# Reshaping an antibody interface with a KEOPS subunit

We begin with an antibody Fv sitting across a helix of its target, a KEOPS complex subunit from unclassified Candidatus Altiarchaeales. Every structure and effect we discuss is predicted; none comes from measurement.

The target: MKYRAILKTTSHDAESVAKALSVDNVQLDDLRIETRMEGDFIETTVEAENAHTFLNTLDDIIYCQMVAERAVNGGKGK

The starting design: VH: DVQLQESGPGLVKPSQSLSLTCSVTGYSVTDLYLINWIRQFPGNKLEWMGYIDFEGDTVYNPSLKNRVSITRDTSKNQFFLKLNSVTAEDTARYYCTRYDYRYNYWGQGTLVTVSA VL: DIVMTQSQKFMSTSVGDRVSITCKASQNVYKFLAWYQQKPGQSPKLLIYSATRRNTGVPDRFTGSGSGTDFTLTINNMKSEDLADYFCQQLYKDPVTFGAGTKLELK

Structure prediction before any mutation:
């Protein structure tokens, strides 16, 4: 794959957020997404052949994590 | 916010080279971006010409590859398109775009006419 | 190359109507599909990215749907300012390719 990134993010509830992100994991010829949890870190690996797909996928992951964290934090008052 | 402005000669003679500048201003929260060059022909057909990525690597449309080059000057936040050996079929409005993971910004485009 | 087909070059509509513009890809582009609006004398404006997500500032009456090869842009409660050309664009595979456009006109 021409483009590769490893996103490391944190969350108060990394297990719940990592499970939510794992729904979007995919293994295709031109795109691979894998999410795992390591302690309080969420590690998402993205590999893509196309630059636009690569950047769009990074945006998707960041957006999906924001949504998941807001749902958790909304229940906790922020 | 990000703004893009294309500039360069509006008239180019056949067999010469077309050279355009994309000046990028404004704030972006990321260094991960692509600068694309896209042209729109009379009749509105859009054609992607290529990009330069955030590491300076380029990918070109195979239909243009031996004629097109995209370069940059990151200190001035400027990006350049060169298209060699132009013909009247290269008459179009030329756009630069910034694609980052959340936003896709377009310049206003500059018209280039290839005529004797 | 992935060919993007917008089968209707022109569509006649009225203010208040629900309008659906279609785009078909010659091969699977998954969700990597964008919709643009272009008015005369202006650059294309991004409406929808990732097939279904509205760009910032785009009114709720614009919705994108579909995945894979069949995509639709829907305008609910059509307004006069929505008269424009609409293009789809795939970003799954290089070269990036566009549909030929659909021009929305008043009846």
């Amino acid at each position: 794959m021409k483009y590769r990134a490893i996103l490391k993010t944190t969350s108060h509830d990394a297990e719940s957020v990592a499970k939510a992100l794992s729904v979007d994991n995919v293994q295709l010829d031109d795109l691979r997404i894998e999410t795992r949890m390591e302690g309080d870190f969420i590690e998402t690996t993205v590999e893509a052949e196309n630059a636009h797909t690569f950047l769009n996928t990074l945006d998707d992951i960041i957006y999906c994590q924001m949504v998941a964290e807001r749902a958790v934090n909304g229940g906790k008052g922020k | 916010d990000v703004q893009l402005q294309e500039s360069g000669p509006g008239l180019v003679k056949p067999s010469q080279s077309l050279s355009l500048t994309c000046s990028v201003t404004g704030y972006s929260v990321t260094d991960l971006y692509l600068i694309n060059w896209i042209r729109q022909f009379p009749g509105n057909k859009l054609e992607w010409m290529g990009y330069i990525d955030f590491e300076g690597d380029t990918v070109y449309n195979p239909s243009l590859k031996n004629r097109v080059s995209i370069t940059r000057d990151t200190s001035k936040n400027q990006f350049f398109l060169k298209l060699n050996s132009v013909t009247a079929e290269d008459t179009a409005r030329y756009y630069c775009t910034r694609y980052d993971y959340r936003y896709n910004y377009w310049g206003q485009g500059t018209l280039v006419t290839v005529s004797a | 190359d992935i060919v993007m087909t917008q089968s209707q070059k022109f569509m006649s509509t009225s203010v208040g109507d629900r309008v659906s513009i279609t785009c078909k890809a010659s091969q699977n582009v998954y969700k990597f599909l964008a919709w643009y609006q272009q008015k005369p004398g202006q650059s294309p404006k991004l409406l929808i990215y990732s097939a279904t997500r509205r760009n910032t500032g785009v009114p709720d009456r614009f919705t994108g749907s579909g995945s894979g090869t069949d995509f639709t842009l829907t305008i609910n409660n059509m307004k006069s300012e929505d008269l424009a050309d609409y293009f789809c664009q795939q970003l799954y595979k290089d070269p990036v390719t566009f549909g030929a456009g659909t021009k929305l006109e008043l009846k």

Numbering runs sequentially along each chain. Antibody residues carry the label VH or VL, and unlabelled residues belong to the target.

VH gathers around Ala51, His52 and Leu55 on the helix and reaches Tyr3 on a strand. VL covers Thr53 and Asn56, touches Leu28, Asp30 and Leu31, and forms salt bridges to Asp60. This design is our first running best, and each mutant is made from the running best and compared with it.

## VL Tyr92Thr

With VL Tyr92Thr, in CDR-L3, predicted binding is essentially unchanged. The tyrosine rests against Asp30 and hydrogen-bonds to it. Threonine gives up both contacts but keeps the backbone hydrogen bond to Thr53, suggesting that the ring is dispensable. We stay with the starting design.

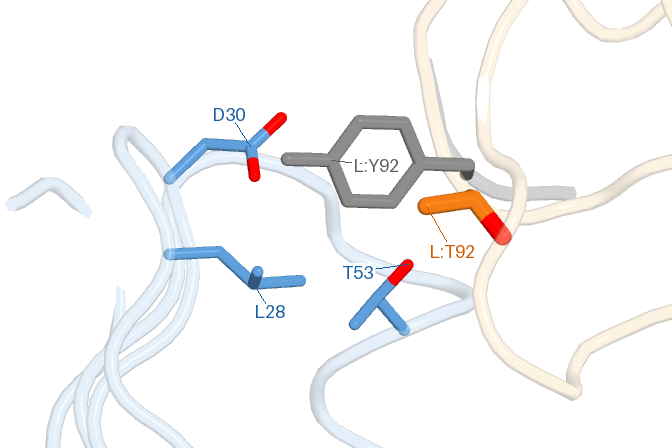
VL Tyr92Thr near Leu28, Asp30 and Thr53, with the old side chain gray, the new one orange and target residues blue. Each close-up shows one of several predicted models, with close polar atoms joined by dashes; the text counts only contacts that most of the models share.

## VH Tyr33Gly

VH Tyr33Gly, in CDR-H1, leaves predicted affinity about level. Tyrosine only grazes Leu55, and glycine makes no lasting contact. Neighbouring VH Leu32 now meets Leu55, perhaps making up for the little that is lost. We keep the tyrosine.

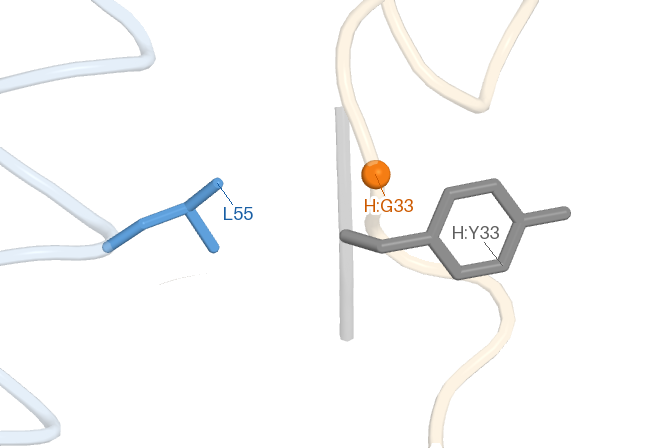
VH Tyr33Gly beside the target's Leu55.

## VH Tyr51Trp

Predicted binding is reduced by VH Tyr51Trp, in CDR-H2. Tyrosine lies against Ala51 and His52, whereas the mutant cannot be placed reliably on the target. The larger ring may not fit, though without a dependable structure that remains a guess. We set it aside.

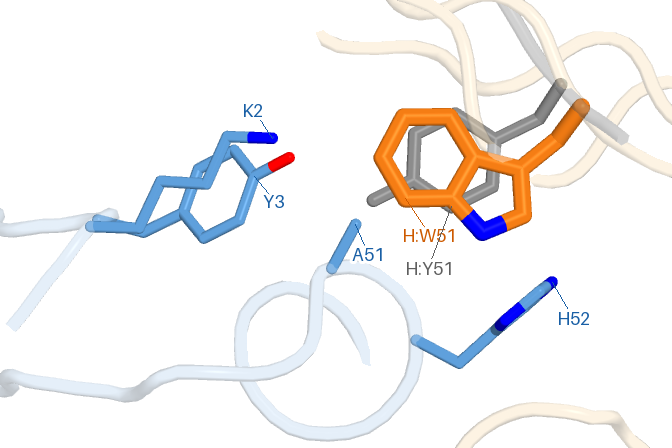
VH Tyr51Trp with Lys2, Tyr3, Ala51 and His52.

## VL Tyr92Asn

For VL Tyr92Asn, predicted binding is much the same. Asparagine only brushes Asn50 and Thr53. The Asp30 contacts disappear, as do the backbone hydrogen bonds to Thr53 from this position and VL Leu91. Even those bonds seem expendable, and the running best stands.

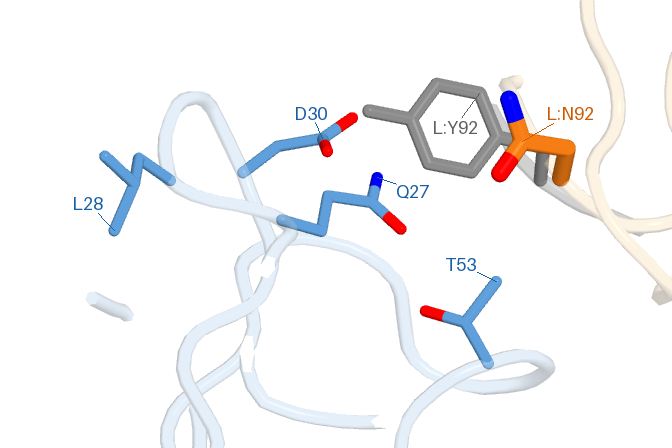
VL Tyr92Asn with Gln27, Leu28, Asp30 and Thr53.

## VH Phe54Trp

In CDR-H2, VH Phe54Trp makes no clear difference to predicted affinity. Phenylalanine contacts Tyr3, while tryptophan also reaches the target's Phe54 and Leu55. Covering more of this hydrophobic patch brings no evident benefit, so phenylalanine stays.

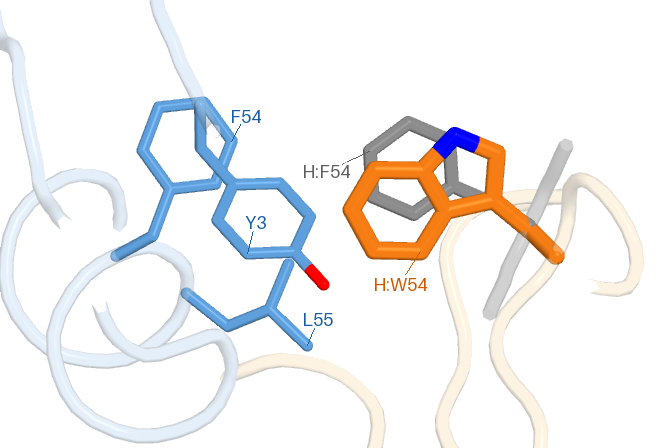
VH Phe54Trp with the target's Tyr3, Phe54 and Leu55.

## VL Tyr30Asn

Predicted binding is about unchanged with VL Tyr30Asn, in CDR-L1. Tyrosine leans on Leu28, and the short, polar asparagine has no stable partner. That ring contact apparently contributes little. We do not carry the substitution forward.

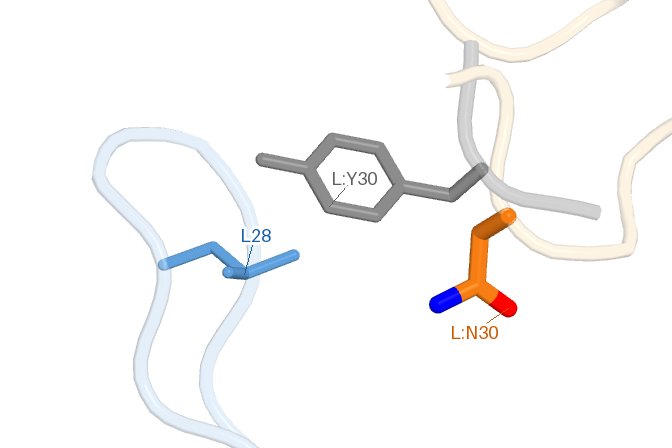
VL Tyr30Asn beside Leu28.

## VL Tyr92Asp

With VL Tyr92Asp, predicted affinity decreases. No trustworthy arrangement of the complex emerges, so we cannot inspect new contacts. Recall, though, that tyrosine touches Asp30, and that neutral threonine and asparagine are tolerated. Repulsion between two carboxylates is a plausible explanation. Tyrosine remains.

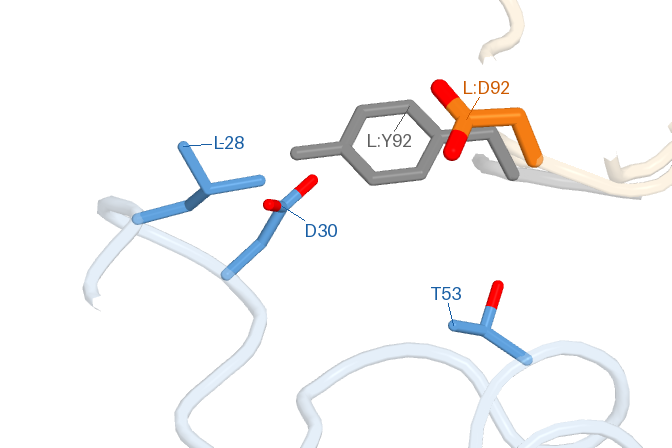
VL Tyr92Asp with Leu28, Asp30 and Thr53.

## VH Tyr99His

VH Tyr99His, in CDR-H3, leaves predicted binding roughly where it is. Histidine preserves tyrosine's packing against His52 and Leu55 and adds hydrogen bonds to His52 and Asn56. Meanwhile VL Ser50 loses its bond to Asn56, so gains and losses may cancel. The running best holds.

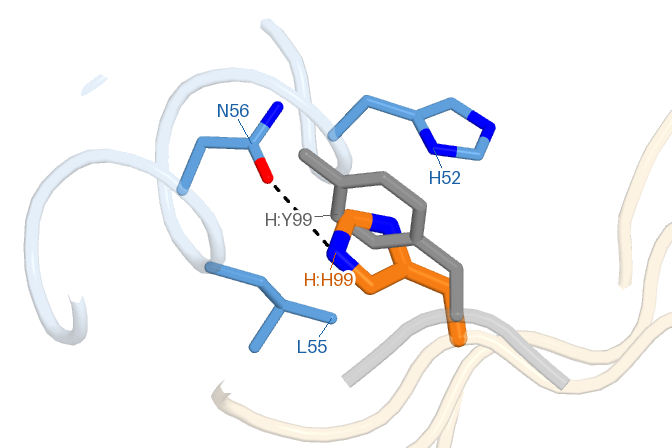
VH Tyr99His with His52, Leu55 and Asn56.

## VH Tyr99Ala

Predicted affinity hardly moves with VH Tyr99Ala. Alanine loses His52 and only skims Leu55, while VH Tyr51 gains a hydrogen bond to the Ala51 backbone and VH Asp53 settles against Tyr3. The interface appears able to manage without a ring here, but we have no reason to switch.

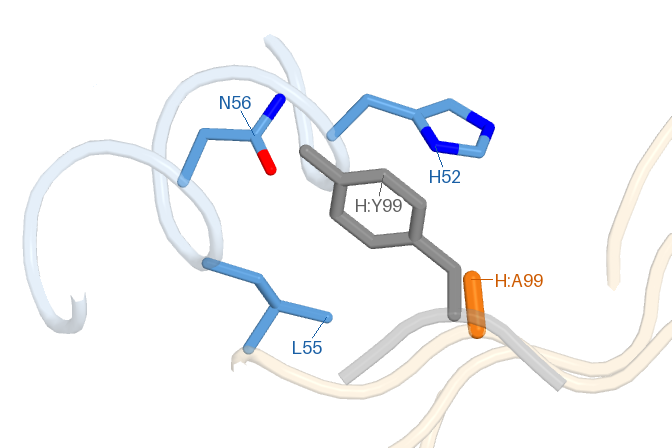
VH Tyr99Ala with His52, Leu55 and Asn56.

## VL Tyr49Phe

With VL Tyr49Phe, in the framework, predicted binding is improved. Both rings make only glancing contact with Asn56 and Asp59, and elsewhere VH Tyr101 loses contact with Ile62. The contacts do not explain why removing the hydroxyl helps. This mutant becomes the running best.

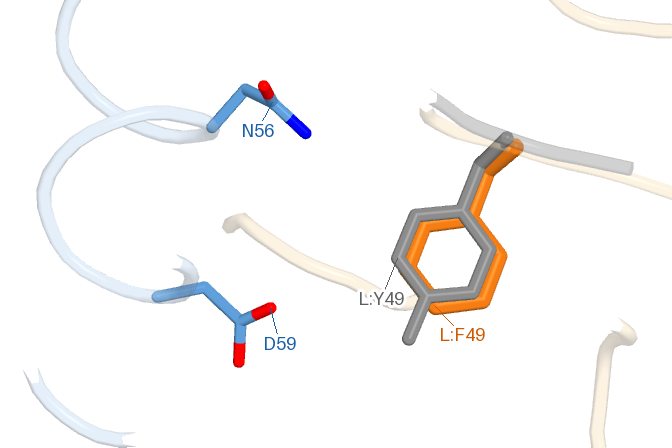
VL Tyr49Phe near Asn56 and Asp59.

## VL Tyr30Phe

VL Tyr30Phe leaves predicted binding effectively unchanged. Phenylalanine rests on Leu28 just as tyrosine does, so this hydroxyl seems to matter little. We continue with VL Tyr49Phe alone.

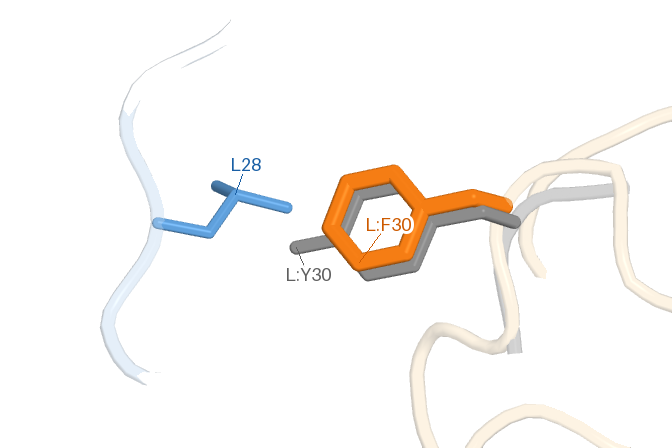
VL Tyr30Phe beside Leu28.

## VH Asn36Phe

Predicted affinity increases with VH Asn36Phe, in CDR-H1. Asparagine's hydrogen bond to His52 gives way to an aromatic ring packed against that histidine. Salt bridges also appear, from VH Asp53 and VH Asp57 to Lys2 and from VH Arg102 to Asp59. The ring may fill the space beside His52 better and seat the antibody so that these charges pair. We add it to the running best.

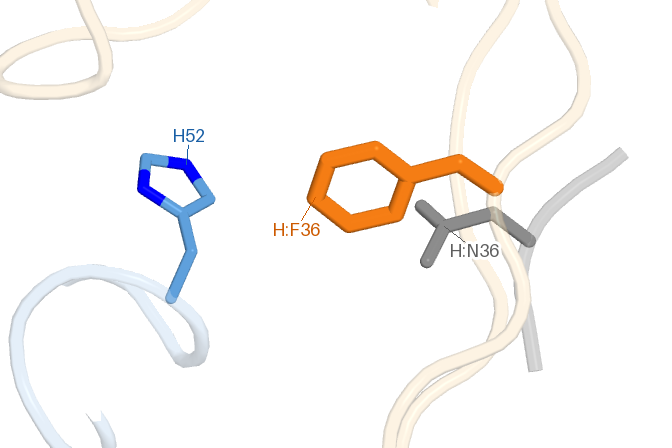
VH Asn36Phe beside His52.

## VH Leu32Met

For VH Leu32Met, in CDR-H1, predicted binding is about the same. Leucine scarcely reaches Leu55, while the longer, flexible methionine lies against it. The salt bridge from VH Asp53 to Lys2 is lost, possibly offsetting that gain. We keep leucine.

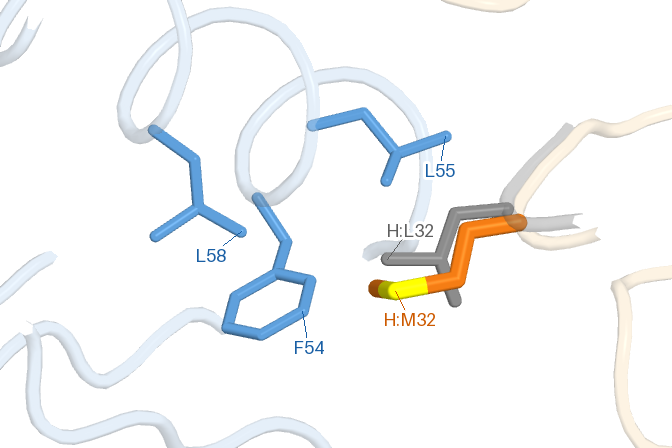
VH Leu32Met with the target's Phe54, Leu55 and Leu58.

## VL Tyr30Leu

With VL Tyr30Leu, predicted affinity increases. Tyrosine's packing against Leu28 becomes a light touch on Leu28 and Leu31. Since neither asparagine nor phenylalanine helps in the earlier designs, a compact hydrophobic side chain may suit these leucines, although the contacts alone do not establish why. The substitution joins the running best.

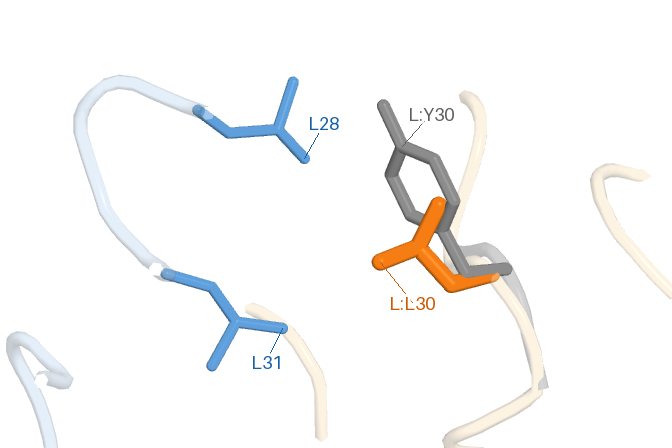
VL Tyr30Leu with Leu28 and Leu31.

## VH Leu34Phe

VH Leu34Phe, in CDR-H1, greatly reduces predicted binding. Phenylalanine touches Ala51, His52 and Leu55, just as leucine does. However, VH Phe36 loses His52, and VH Tyr51 loses both its packing and its hydrogen bond with Ala51. The bulkier ring probably crowds these neighbours away, and new CDR-H3 contacts with Asn56 and Asp59 do not compensate. Leucine stays.

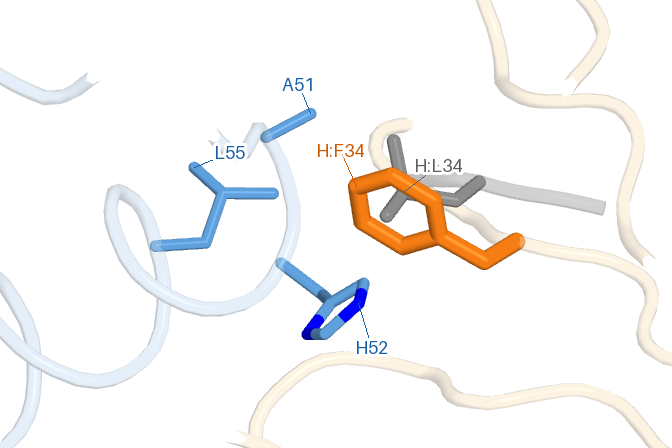
VH Leu34Phe with Ala51, His52 and Leu55.

## VL Tyr49Phe, VH Asn36Phe and VL Tyr30Leu together

The best design overall carries these three substitutions. Its predicted binding is greatly improved over the start, with moderate confidence in the modelled interface.

The final design: VH: DVQLQESGPGLVKPSQSLSLTCSVTGYSVTDLYLIFWIRQFPGNKLEWMGYIDFEGDTVYNPSLKNRVSITRDTSKNQFFLKLNSVTAEDTARYYCTRYDYRYNYWGQGTLVTVSA VL: DIVMTQSQKFMSTSVGDRVSITCKASQNVLKFLAWYQQKPGQSPKLLIFSATRRNTGVPDRFTGSGSGTDFTLTINNMKSEDLADYFCQQLYKDPVTFGAGTKLELK

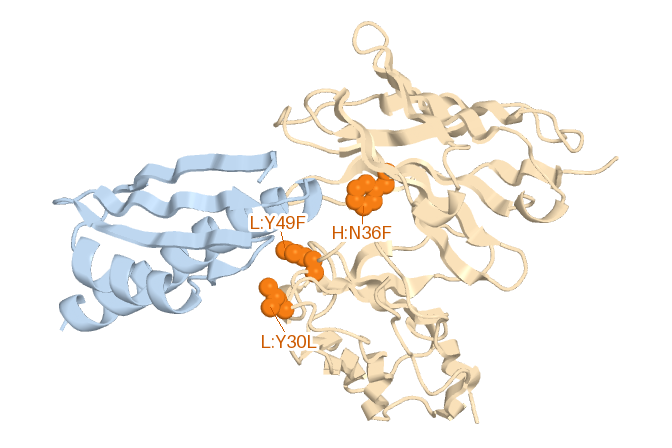
The whole final complex, with the target pale blue, the antibody pale orange and the substituted side chains as orange spheres.

So what does this target want? The predictions favor a close, largely hydrophobic fit around Ala51, His52 and Leu55, supplied by VH Leu34, VH Phe36 and VH Tyr51. At the margins, they prefer leucine at VL 30 and phenylalanine at VL 49.

Complementary charges surround that core in the model: VH Asp57 pairs with Lys2, VL Lys31 with Asp60, VL Arg53 with Asp59 and Asp60, and VL Lys93 with Asp30. No mutant tests those pairs directly. VH 33, VH 99 and VL 92 tolerate smaller neutral side chains, and extra contacts from VH 32 or VH 54 bring no predicted gain.

What the predictions disfavor is more bulk at VH 34 or VH 51, and a negative charge at VL 92, next to the target's Asp30.